Comparing side-chain swaps in a minibinder for a DUF982 protein

The target was a DUF982 domain-containing protein from Phyllobacteriaceae.

Target sequence: MAASTSFARPVIVELGRAGNYRRIASAGDAAECLATTWPLSRGPRHRNAVQTCLKVLEGQRPSEDARRAFVEAAMEAEVPIAASSSSEEK

Starting binder: QFDLYAELVKYGVSEQIARILSYFFKAQARFKPYSEMARKHEAIVEGAKEGKTGAELFEILFAGN

Folding the sequences together gives this model.
């Protein structure tokens, strides 16, 4: 079901140097961002985020898991996250 | 054209996942020897035939250096 891949609250990230903002609203958006426009630093959070996004796309994990993993990868790579992406965890 | 995308879709991998995996494969191919990439291509296709998940197929790109 495609609805299970969407994020209830999109993540807005700044990629590159010129204030280039990208809205990440689904596990698919996140996976493509991690694959095509990610900075050169690669750590365990990047690899975990790709794996989690793939699992979500295959219906194995809730989309919130991919959102959380993507945010962790952004923090690891020092990719700024817009304040509207604030933690709203319960 | 890369055979990986078409082969993955042929063996039941969704188009979206196949596109993502193909992108990572192509990114490695820019820096790695042809013989290494040929082995990875074969291993990934074999994994897809066995029913491995996209996440498991992704791991093949980063194993076996």
């Amino acid at each position: 079901m495609a609805a299970s891949t969407s994020f209830a609250r999109p993540v807005i990230v700044e990629l590159g140097r010129a204030g280039n903002y990208r809205r990440i609203a689904s596990a698919g958006d996140a996976a493509e961002c991690l694959a095509t426009t990610w900075p050169l630093s690669r750590g365990p959070r990047h690899r975990n985020a790709v794996q989690t996004c793939l699992k979500v796309l295959e219906g194995q994990r809730p989309s919130e898991d991919a959102r959380r993993a993507f945010v962790e990868a952004a923090m690891e790579a020092e990719v700024p996250i817009a304040a509207s992406s604030s933690s709203e965890e319960k | 054209q890369f055979d990986l995308y078409a082969e993955l879709v042929k063996y039941g991998v969704s188009e979206q996942i196949a596109r993502i995996l193909s992108y990572f494969f192509k990114a490695q191919a820019r820096f790695k020897p042809y013989s290494e990439m040929a082995r990875k291509h074969e291993a990934i296709v074999e994994g897809a035939k066995e029913g491995k998940t996209g996440a498991e197929l992704f791991e093949i790109l980063f194993a076996g250096n």

All structures and binding effects described here are model predictions, and experiments might show something different.

The first variant, A27F in the binder's second helix, came out ahead in the prediction. Alanine had made no lasting contact with the target, whereas phenylalanine reached L40 and R42 in a target loop. The longer side chain probably helped by extending the interface to that loop, where a ring can lie against a leucine and the carbon stem of an arginine. This variant became the parent sequence, the one on which further swaps were made.

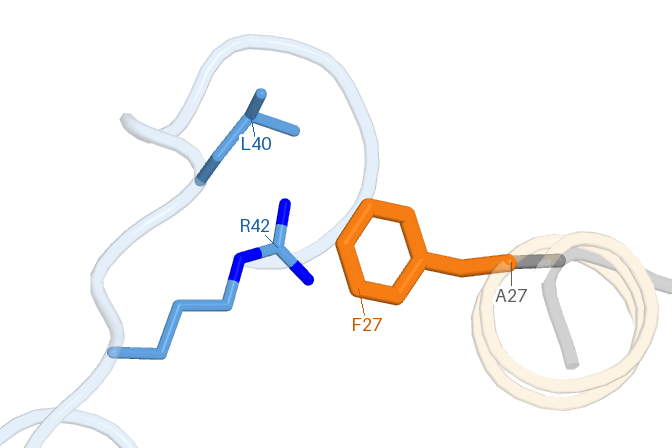
The binder's A27F swap beside target L40 and R42, with the old side chain in gray, the new one in orange and target residues in blue. Dashes in these pictures mark polar contacts in a single prediction; some don't hold up in repeat predictions, and the text doesn't count them.

With L21Y, also in the second helix, predicted affinity fell sharply. Leucine had only grazed target L54, and tyrosine pressed against it more fully. Elsewhere, target R47 gained contact with binder F58 and lost it with binder F62. The bulky ring may have disturbed how the binder's helices sat together, outweighing the closer contact. The parent sequence kept L21.

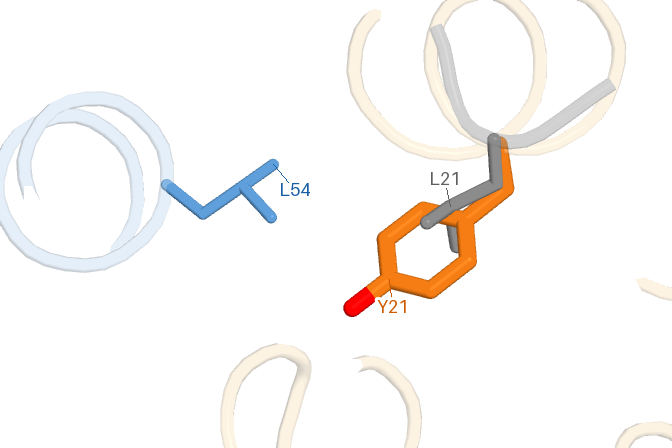
L21Y on the binder, shown with target L54.

T53S, in a binder loop, left predicted affinity about the same. Threonine had brushed target E58 and Q60, while serine brushed only E58. The swap removes a methyl group and preserves the hydroxyl, a small change at what appeared to be the edge of the interface. It was not carried forward.

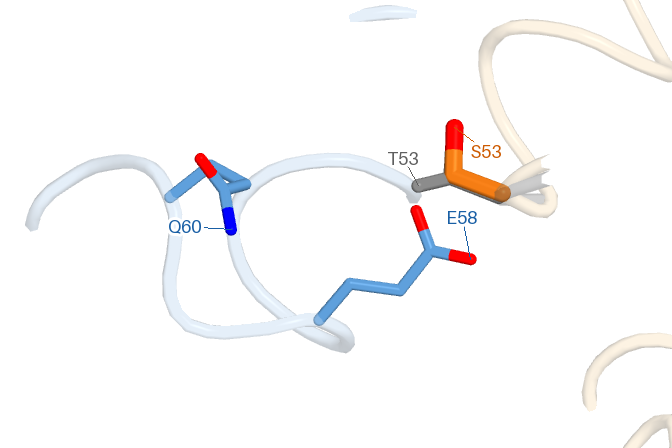
The binder's T53S swap near target E58 and Q60.

G54V/F58E changed the binder's fourth helix and was predicted to diminish binding greatly. Valine made fuller contact with target L54 and E58 than glycine had, with a backbone hydrogen bond to the latter. At binder position 58, phenylalanine had rested against target V50, Q51 and L54. Glutamate gave up V50 but formed a salt bridge with target R47 and a hydrogen bond to target Q51.

Those polar links came at a price, since binder E59 lost its own bonds to the same two residues, and binder I17 lost contact with target E58. Trading a hydrophobic ring for bonds that a neighbor already supplied may have hurt, as may crowding by the valine. Neither swap was kept.

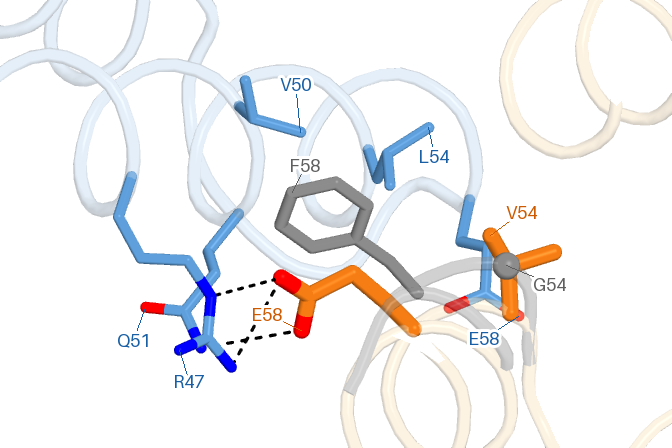
G54V/F58E on the binder, facing target R47, V50, Q51, L54 and E58.

The second-helix pair Q16A/F24P came out behind in the prediction. Alanine lost the glutamine's contact with target L57. Phenylalanine had nestled among target L34, A35, H46 and V50, but proline only skimmed A35, although binder F58 picked up target R47. Proline lacks the backbone NH that a helix uses for hydrogen bonding, so it is a plausible culprit, but this variant could not separate the two swaps. Both were dropped.

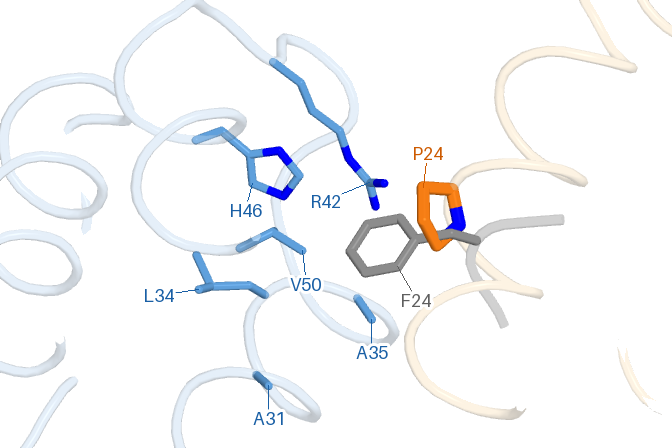
The binder's F24P swap among target residues including L34, A35, H46 and V50.

For Q16R, the prediction was essentially level with the parent sequence. Where glutamine had leaned on target L57, arginine lay against target G28 and formed salt bridges with target D29 and E32. Exposed salt bridges often bring little net gain because the charges are already well served by water, which may explain the even trade. Q16 stayed.

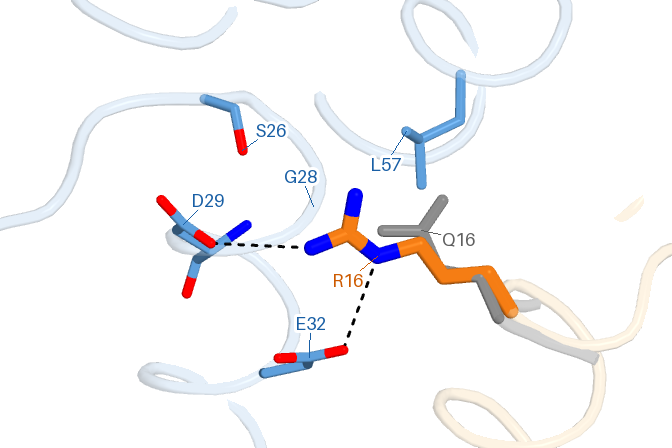
Q16R on the binder, with target S26, G28, D29, E32 and L57.

Predicted affinity fell with F27I/E59T. Isoleucine lost the ring's contact with target L40 and only just reached target A35 and R42. In the fourth helix, threonine gave up the glutamate's salt bridge to target R47 and hydrogen bond to target Q51, retaining a faint touch on Q51. Both new residues branch close to the backbone, which limits their reach, and either could have contributed. The parent sequence was unchanged.

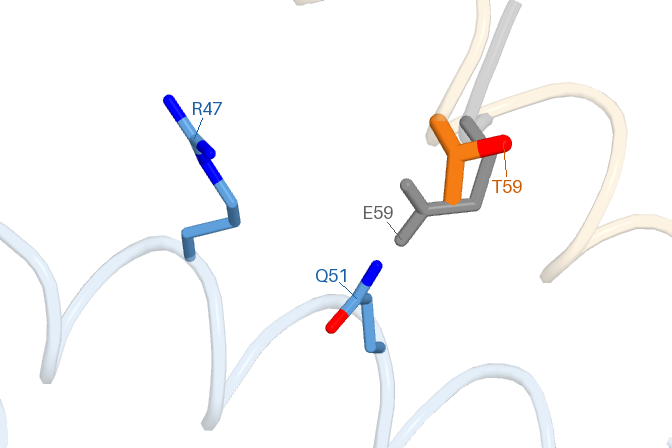
The binder's E59T swap opposite target R47 and Q51.

I20M/L21F, at neighboring positions in the second helix, was predicted to diminish binding. Methionine met target A31 and L54 just as isoleucine had. Phenylalanine at position 21 found no stable partner on the target, and binder E59 lost its salt bridge with target R47. Given L21Y, a poorly accommodated ring at position 21 seemed a likely cause, though the methionine could not be cleared. The pair was set aside.

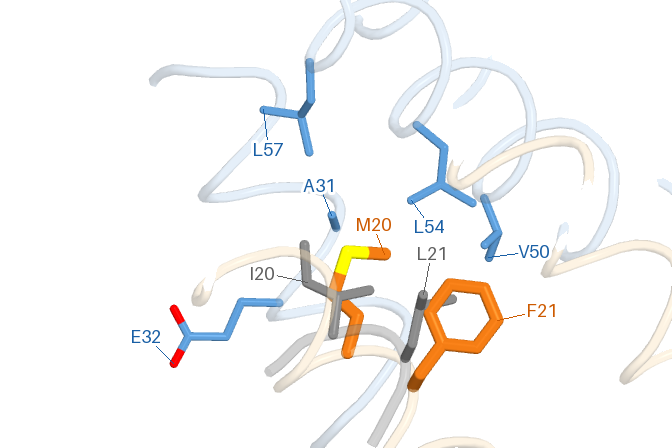
I20M/L21F on the binder, shown with target A31, E32, V50, L54 and L57.

The variant Y23I/F27I came out behind the parent sequence in the prediction. At position 23, isoleucine preserved the tyrosine's contacts with target A35 and T36. At position 27, it lost target L40 and R42 and merely grazed A35. The contacts pointed toward losing the target loop as the problem, but F27I was not tested alone. Neither swap was adopted.

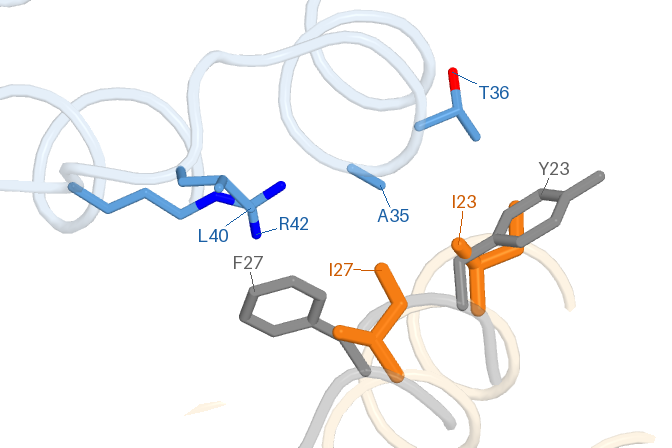
The binder's Y23I/F27I swaps beside target A35, T36, L40 and R42.

With I17Y in the second helix, predicted affinity fell steeply. Isoleucine had sat against target L57 and E58. The tyrosine variant could not be placed reliably on the target, so there were no new contacts to interpret. One possibility is that the space next to this target helix was too tight for a long, rigid ring. I17 remained.

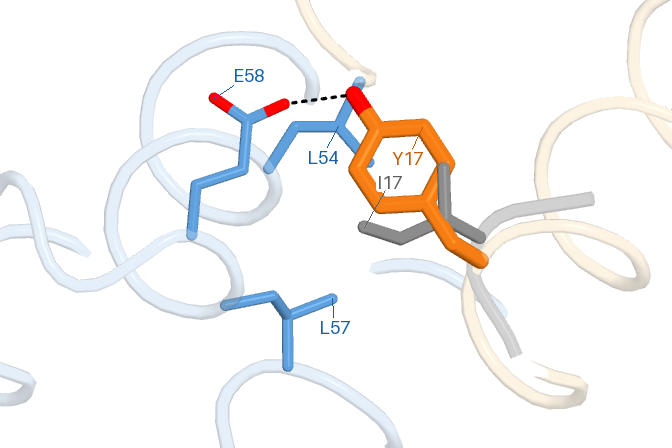
I17Y on the binder, with target L54, L57 and E58.

F27Q made little difference to predicted binding. In place of the ring's contacts with target L40 and R42, glutamine formed hydrogen bonds to R42 and to the backbone of target A35. This suggested that position 27 could engage the region through either nonpolar or polar chemistry, provided the side chain reached far enough. The parent sequence kept F27.

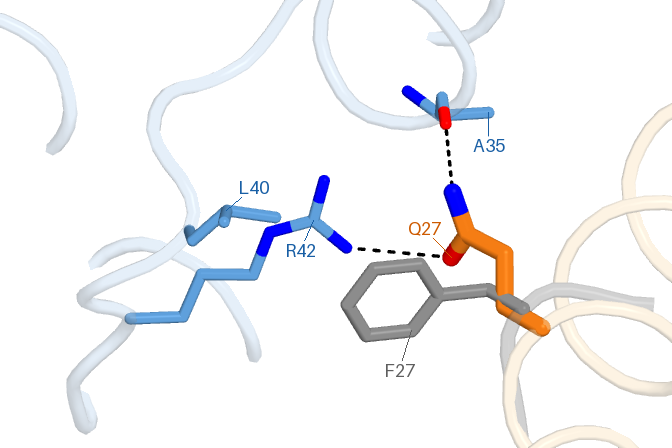
The binder's F27Q swap near target A35, L40 and R42.

Predicted affinity also held steady with E59L. Leucine stayed against target Q51 but could form neither the hydrogen bond to it nor the salt bridge with target R47, while binder F58 gained contact with R47. Nonpolar contact may have made up for the lost bonds, or those bonds may have been worth little to begin with. The swap was not retained.

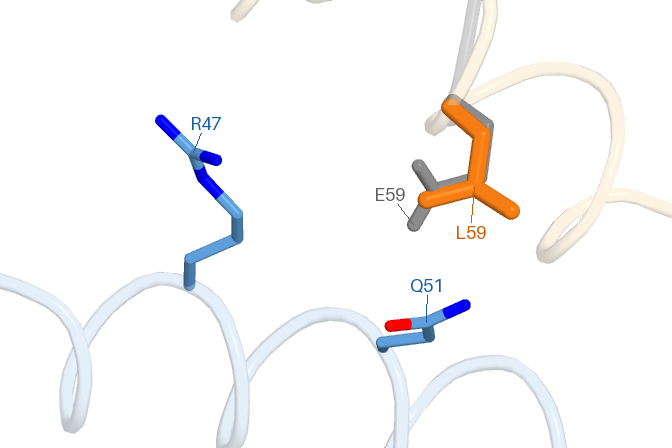
E59L on the binder, opposite target R47 and Q51.

L21R came out far behind in the prediction. The leucine's light touch on target L54 disappeared, and arginine made no persistent contact in its place. So small a change at the interface hardly explains so large a loss. Together with the tyrosine and phenylalanine variants, it suggested that L21 fitted a confined, greasy space that supported the binder's own fold. Leucine again stayed.

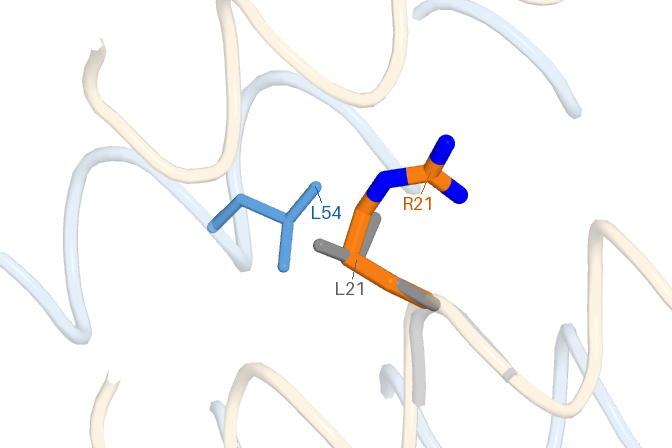
The binder's L21R swap, shown with target L54.

F62M, in the fourth helix, was predicted to boost binding. Both phenylalanine and methionine lay against target R47, so the contacts alone did not account for the gain. A flexible methionine may have followed the arginine's long side chain more comfortably than a rigid ring. F62M joined A27F in the parent sequence.

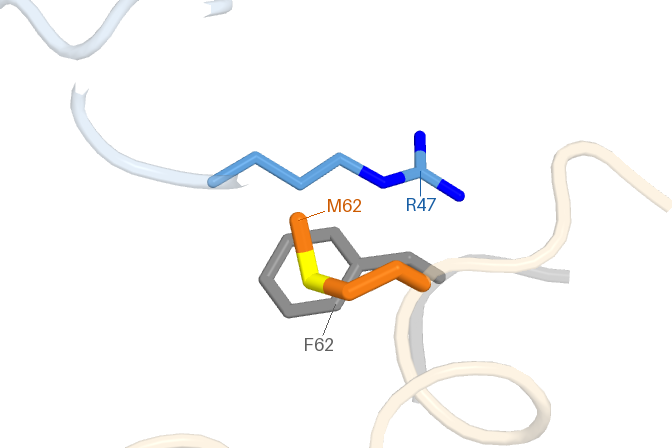
F62M on the binder, next to target R47.

Y23A roughly tied with the new parent sequence in the prediction. Tyrosine had covered target A35 and T36, and alanine scarcely reached them. The ring apparently contributed little, or alanine's strong preference for helices offset its loss. This tolerance also made F27I the more likely cause of the earlier Y23I/F27I result. Y23 was left in place.

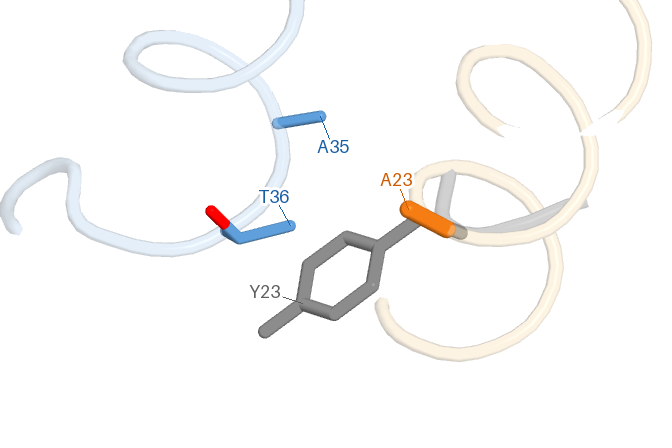
The binder's Y23A swap beside target A35 and T36.

For I20A/G54L, predicted affinity fell a long way. Binder I20 had contacted target A31 and L54, and the backbone of binder G54 had formed a hydrogen bond to target E58. No trustworthy bound arrangement emerged for the variant. Alanine may have left a hydrophobic gap, and leucine may have crowded a spot where the backbone approached the target closely, but their effects could not be told apart. Both were discarded.

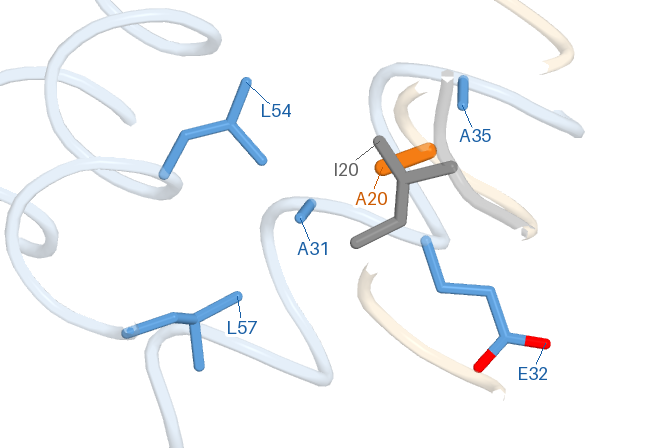
I20A on the binder, with target A31, E32, A35, L54 and L57.

With F24L/F58Y, one swap in each contacting helix, predicted affinity rose. Leucine kept only target A35 from the phenylalanine's patch of L34, A35, H46 and V50. Tyrosine preserved the contacts with target V50, Q51 and L54 and added R47. A ring with a polar tip plausibly suits that mixture of greasy and polar residues, though the smaller side chain at position 24 might also have eased the fit. Neither could take the credit alone, and both entered the parent sequence.

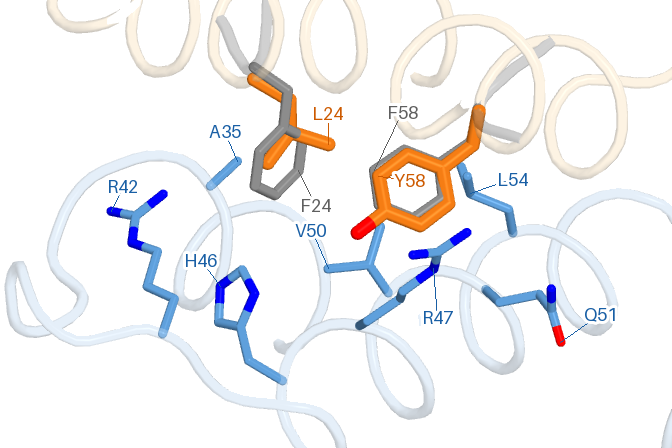
The binder's F24L/F58Y swaps, with target A35, R42, H46, R47, V50, Q51 and L54.

L24N left predicted binding about where it was. Leucine had rested on target A35, whereas asparagine made only glancing contacts with target A35, R42, H46 and V50. Since a polar residue of similar size did as well, position 24 seemed not to depend on extensive hydrophobic contact in this background. L24 was kept.

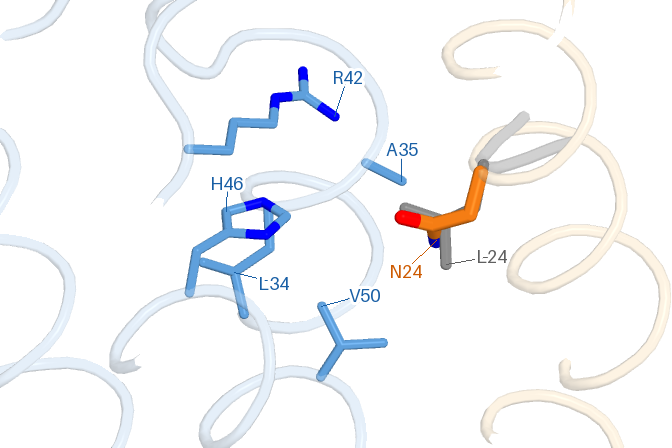
L24N on the binder, among target L34, A35, R42, H46 and V50.

The best design overall carried F24L/A27F/F58Y/F62M. It came out far ahead of the starting binder in the prediction, and its interface was modelled with confidence.

Final binder: QFDLYAELVKYGVSEQIARILSYLFKFQARFKPYSEMARKHEAIVEGAKEGKTGAELYEILMAGN

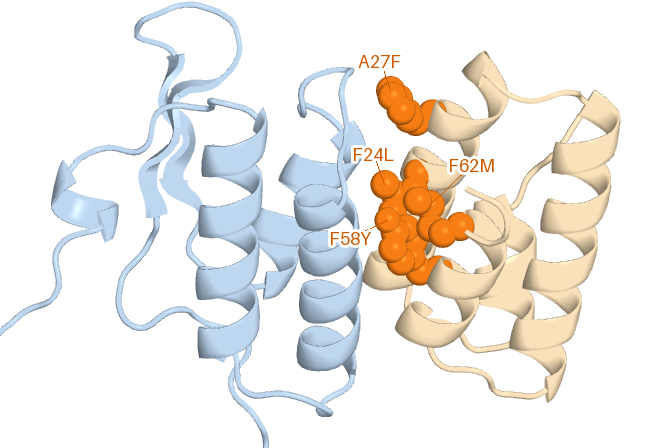
The whole final complex, with the target in pale blue, the binder in pale orange and the side chains that differ from the start as orange spheres.

Against this target, the predictions favored two binder helices presenting a largely hydrophobic face. In the second helix, I17 met target L54, L57 and E58, and I20 met target A31, with a salt bridge from binder R19 to target E32 alongside. Position 27 did best with a side chain able to engage the target loop at R42, either phenylalanine or glutamine. In the fourth helix, the favored arrangement had glycine at 54 with its backbone bonded to target E58, an aromatic ring at 58 across target V50, Q51 and L54, and methionine at 62 against target R47. Binder L21 was best left alone despite hardly meeting the target.

The predictions allowed more freedom at binder positions 16, 23, 24 and 59, which individually accepted arginine, alanine, asparagine and leucine, respectively. They strongly disfavored tyrosine at 17 and tyrosine or arginine at 21. On the less certain evidence of paired swaps, they also argued against alanine at 20, phenylalanine at 21, proline at 24, isoleucine at 27, a bulky side chain at 54 and glutamate in place of the ring at 58.